The target is a STAS domain-containing protein from Planctomycetaceae: MSTLQCTEPQTSLRVIELLSLPSEEIDAQFRQMEEVEIIDFGHVESVTSWFIASLAKSLLERTSSSPELQIVSTTDQVQRTLTACGLSEFIN

The starting antibody Fv, numbered sequentially along each chain: VH: QVQLVQSGAEVKKPGASVKVSCKASGYTFTSYFMHWVRQAPGQGLEWMGNILLFFGFANYAEKFKNRVTMTRDTSISTAYMELSRLRSDDTAVYYCARNNIDISLLYWGQGTLVTVSS VL: DIVMTQSPLSLPVTPGEPASISCRSSQNLDTRNGNKKLEWYLQKPGQSPQLLIYKASNRASGVPDRFSGSGSGTDFTLKISRVEAEDVGVYYCFQSRRKQKTFGQGTKVEIK

All structures here are computed rather than measured, so read every effect on binding as a prediction.

What happens when heavy-chain Y32F and F33M are made together in CDR-H1?

Result: The variant is far less likely to bind, by the model, and the starting sequence remains the parent. Y32 only grazes target G86, while F33 rests against target L60. With the Y32 hydroxyl and the F33 ring both gone, no reliable complex is predicted, and either loss could be responsible.

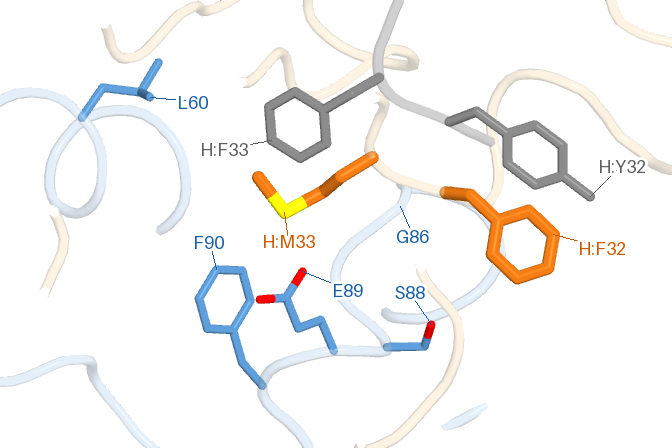
Heavy-chain Y32F and F33M near target L60 and G86, with old side chains gray, new ones orange and target residues blue. Dashes in these pictures mark polar contacts in a single prediction; a bond that most other predictions lack is treated as absent in the text.

How do light-chain R97Q and R98P, in CDR-L3, affect the design?

Result: The pair ranks better and is carried forward. R97 hardly reaches target E68, whereas Q97 lies against target S64. P98 trades the arginine's hydrogen bond to the S64 backbone for packing on target T63. Light-chain K99 gains a salt bridge to target E61, though heavy-chain I101 loosens from target S88. Proline may stiffen the CDR in a useful shape, but neither substitution can be credited alone.

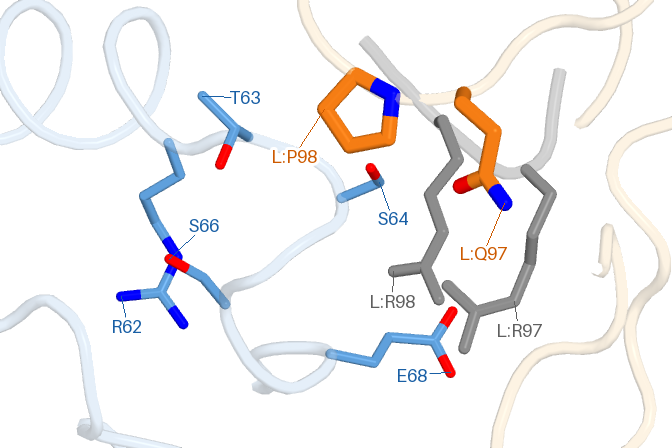
Light-chain R97Q and R98P beside target T63, S64 and E68.

What does light-chain G34R do in CDR-L1?

Result: The modelled interaction gets stronger, and this variant becomes the parent sequence. The glycine has no lasting contact. Arginine forms a salt bridge with target E68, packs against target S64 and hydrogen-bonds to the backbone of target S66 and P67. Light-chain R32 switches its salt bridge from target E37 to E35 and engages target S65 and S66. These gains seem to outweigh R34's closeness to the positive target R62 and a lost contact between light-chain T31 and E68.

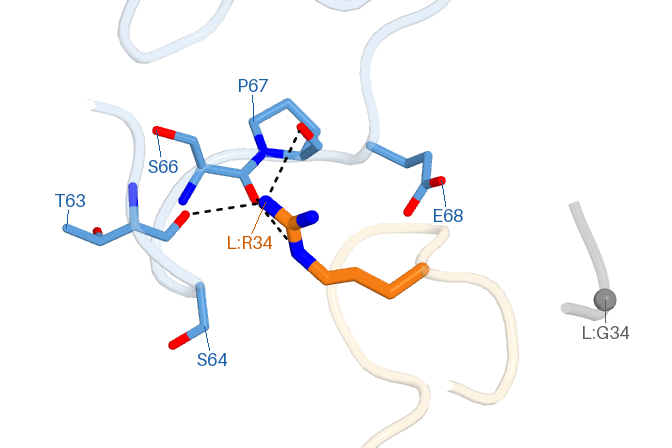
Light-chain G34R by target S64, S66, P67 and E68, with the earlier binder overlaid on the new pose.

How does heavy-chain F33L fare?

Result: It is strongly disfavored by the calculation and is dropped. F33 packs against target L60, and with leucine the model cannot place the antibody with confidence. Like the earlier methionine, leucine is hydrophobic but has no ring, which suggests that the broad aromatic face matters.

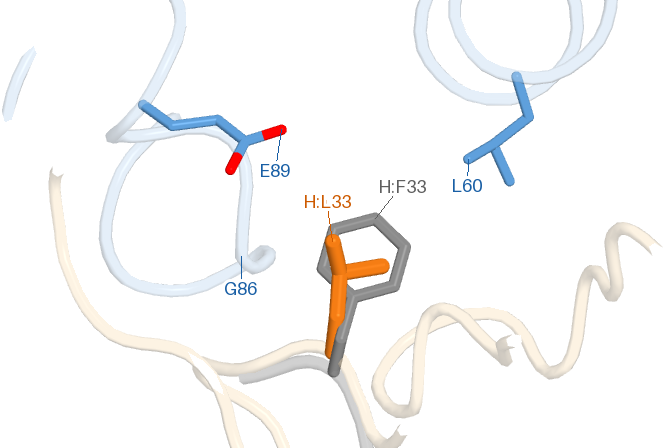
Heavy-chain F33L near target L60 and G86.

What about heavy-chain F55L, in CDR-H2?

Result: The variant ranks far worse, leaving the parent sequence unchanged. F55 covers a nonpolar patch formed by target helix residues I52, A53, A56 and C85. Leucine yields no dependable pose, perhaps because it cannot span that patch.

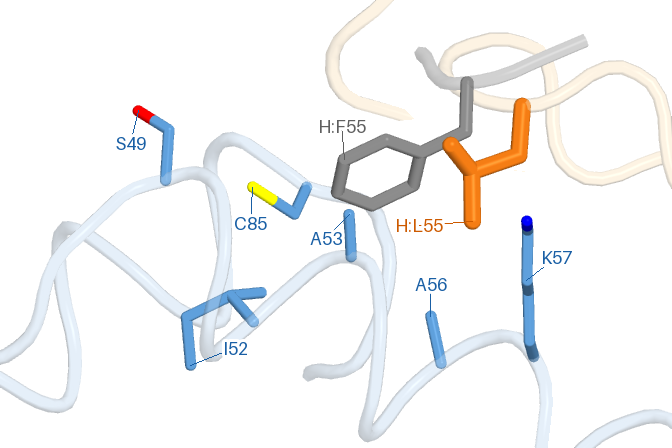
Heavy-chain F55L among target I52, A53, A56 and C85.

What is the effect of light-chain R32I, in CDR-L1?

Result: The modelled interaction gets weaker, so R32 stays. Arginine pairs with target E35, hydrogen-bonds to the backbone of target S65 and lies along target S66 and P67, while its own backbone bonds to that of target E68. Isoleucine, with no charge or side-chain donor, merely brushes E68. Light-chain R34 also loses its bonds to S66 and P67, and a new bond from light-chain Q27 to target S64 apparently cannot compensate.

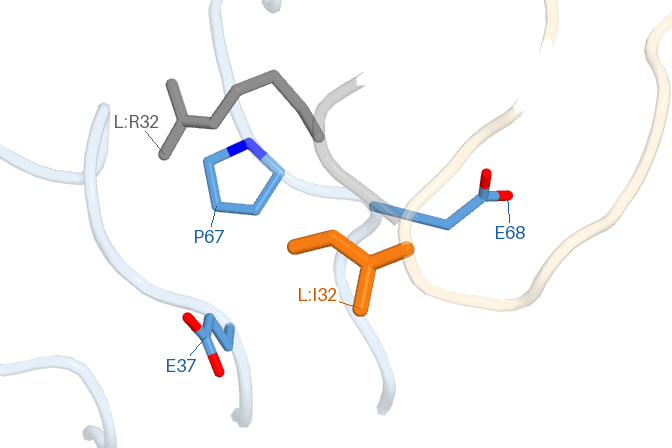
Light-chain R32I near target E37, P67 and E68, with the earlier binder overlaid on the new pose.

What follows from combining heavy-chain S31I with light-chain K37L?

Result: By the model, binding becomes far less likely, and neither is kept. S31, in CDR-H1, hydrogen-bonds to the backbone of target A84, and K37, in CDR-L1, forms a salt bridge with target E68. Hydrophobic side chains can do neither job, and no credible complex emerges. Which loss matters more is unresolved.

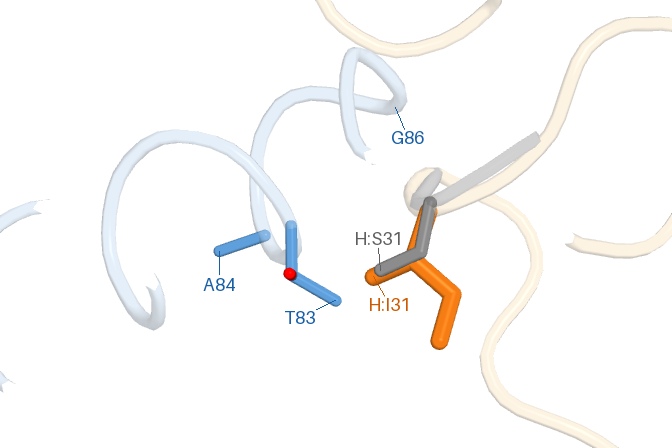
Heavy-chain S31I beside target T83, A84 and G86.

How does the design respond to heavy-chain F54T with light-chain N35S?

Result: The pair ranks worse and is set aside. In CDR-H2, F54 packs on target A84 and C85. Threonine loses A84 but still touches C85 and hydrogen-bonds to its backbone. In CDR-L1, S35 hydrogen-bonds to target E68, which N35 scarcely meets, but light-chain K37 loses its salt bridge to E68. The new hydrogen bonds may be a poor exchange for the ring and the charge pair.

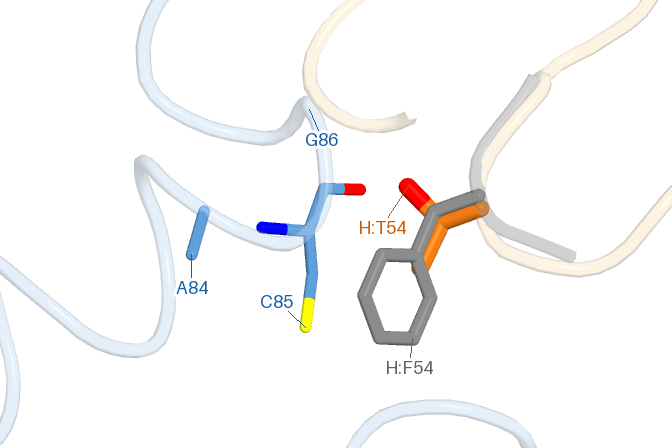
Heavy-chain F54T next to target A84 and C85.

What does the model make of light-chain R32Q?

Result: The calculation disfavors it, and the parent sequence stands. Of the arginine's contacts with target E35 and the S65 to E68 stretch, glutamine retains only packing on P67. Since polar glutamine and nonpolar isoleucine both fall short, arginine's charge and reach probably matter.

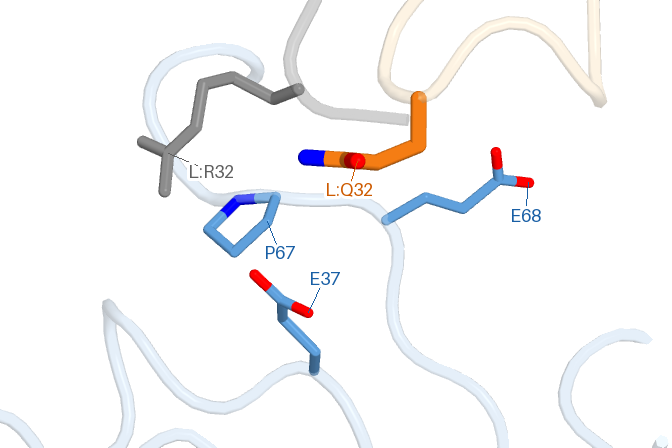
Light-chain R32Q near target E37, P67 and E68, with the earlier binder overlaid on the new pose.

What comes of heavy-chain F54A together with light-chain Q97F?

Result: The modelled interaction gets much weaker, and both are discarded. A54 keeps target C85 but loses A84. F97 adds target T63 to the glutamine's contact with S64. Meanwhile, light-chain R32 gains a salt bridge to target E37 but lets go of target S65 and S66. Reduced helix packing or the shift in CDR-L1 could explain the drop, and the substitutions cannot be separated.

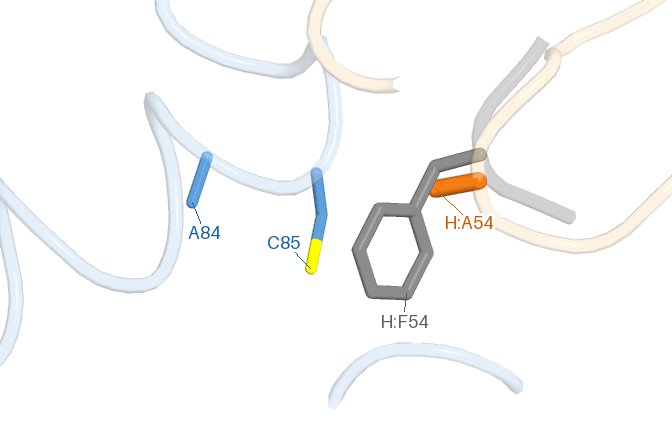
Heavy-chain F54A next to target A84 and C85.

How do heavy-chain F57L and light-chain R34S perform together?

Result: This variant ranks far worse and is not retained. In CDR-H2, L57 touches the same target residues as F57, namely A56, K57 and L60. S34, however, has none of the arginine's hold on target E68 and the nearby backbone. Light-chain R32 also releases target S65 and S66, and light-chain K37 loses its salt bridge. The contacts point toward R34S, although a cost from F57L cannot be excluded.

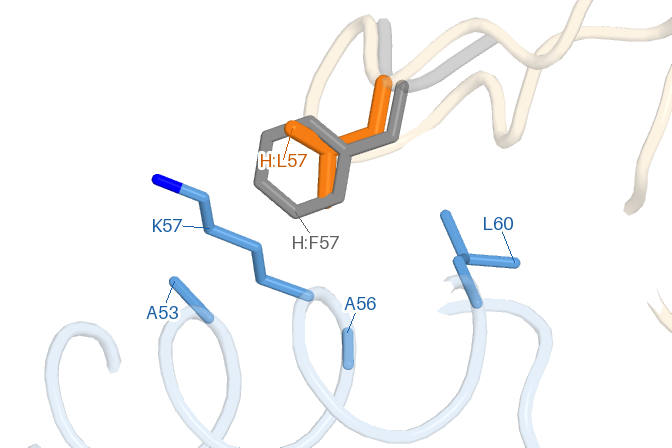
Heavy-chain F57L against target A56, K57 and L60.

What does heavy-chain F55W change?

Result: The model finds the variant far less likely to bind, so F55 remains. The packing on target I52, A53, A56 and C85 gives way to an uncertain pose. Tryptophan is aromatic too, but its larger ring system may not fit here.

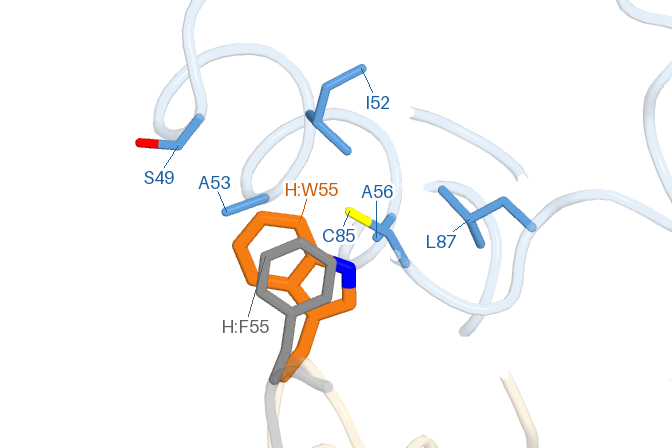
Heavy-chain F55W by target I52, A53, A56 and C85, with the variant overlaid on the earlier pose.

How does light-chain P98I affect CDR-L3?

Result: It is heavily disfavored by the calculation, and proline stays. P98 touches target T63 and S64, while isoleucine meets only S64. In CDR-L1, R32 loses its salt bridge to target E35 and R34 its bond to the target S66 backbone. Proline's rigidity may therefore help position both light-chain CDRs.

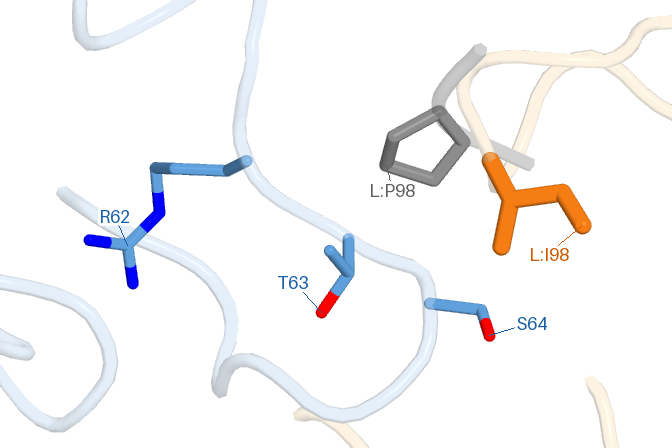
Light-chain P98I beside target T63 and S64.

What happens with heavy-chain F55I?

Result: It ranks far worse and is rejected. With isoleucine replacing the ring on target I52, A53, A56 and C85, no trustworthy complex is predicted. Taken with leucine and tryptophan, this suggests that the patch selects for phenylalanine's size and flat shape.

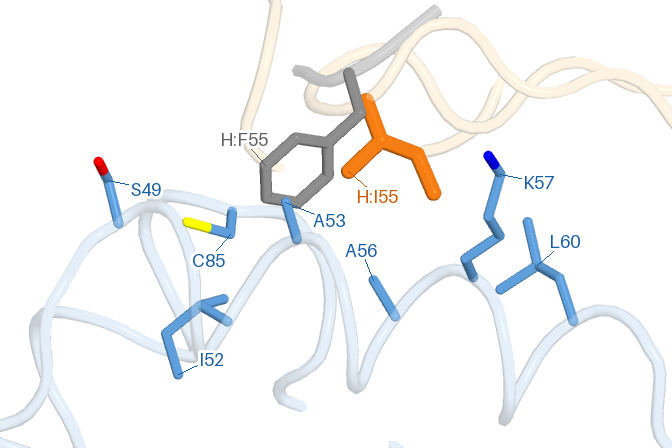
Heavy-chain F55I by target I52, A53, A56 and C85, with the variant overlaid on the earlier pose.

What does heavy-chain I101K do in CDR-H3?

Result: The variant is more likely to bind, by the model, and the substitution is kept. I101 makes only a glancing contact with target S88. Lysine hydrogen-bonds to the backbone of target S88 and I91, probably because its long side chain carries an amino group to carbonyl oxygens that isoleucine cannot satisfy.

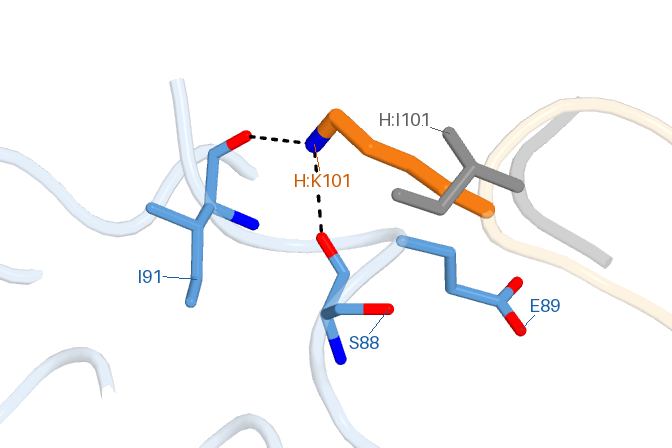
Heavy-chain I101K near target S88, E89 and I91.

The best design combines heavy-chain I101K with light-chain G34R, R97Q and R98P. It ranks far better than the start and has a confidently predicted interface: VH: QVQLVQSGAEVKKPGASVKVSCKASGYTFTSYFMHWVRQAPGQGLEWMGNILLFFGFANYAEKFKNRVTMTRDTSISTAYMELSRLRSDDTAVYYCARNNKDISLLYWGQGTLVTVSS VL: DIVMTQSPLSLPVTPGEPASISCRSSQNLDTRNRNKKLEWYLQKPGQSPQLLIYKASNRASGVPDRFSGSGSGTDFTLKISRVEAEDVGVYYCFQSQPKQKTFGQGTKVEIK

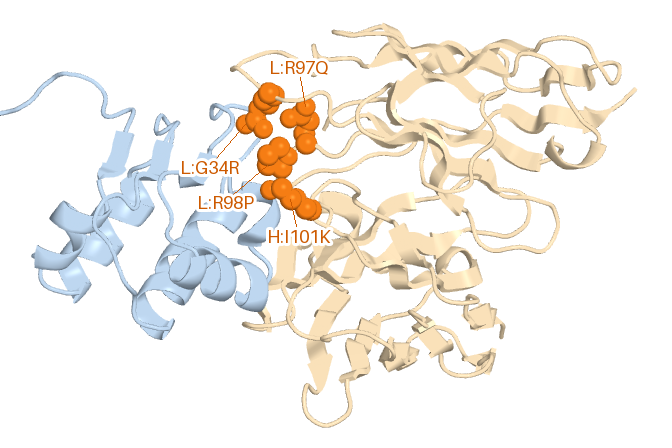
The final complex, with the target pale blue, the binder pale orange and side chains that differ from the start shown as orange spheres.

On the target's helices, the predictions favor hydrophobic heavy-chain packing. The clearest preferences are F55 over target I52, A53, A56 and C85, and F33 against target L60. Heavy-chain L52, F54 and F57 extend this surface, though none is tested alone. At its edge, heavy-chain S31 and K101 donate hydrogen bonds to the target backbone.

Along the target's acidic residues and its T63 to E68 loop, the predictions favor long, positive light-chain side chains: R32 for target E35, R34 and K37 for E68, and K99 for E61. Light-chain Q97 and P98 sit against target S64 and T63. The calculations argue against swapping heavy-chain F33 or F55 for aliphatic residues, enlarging F55, removing the CDR-L1 positive charges, or exchanging light-chain P98 for isoleucine.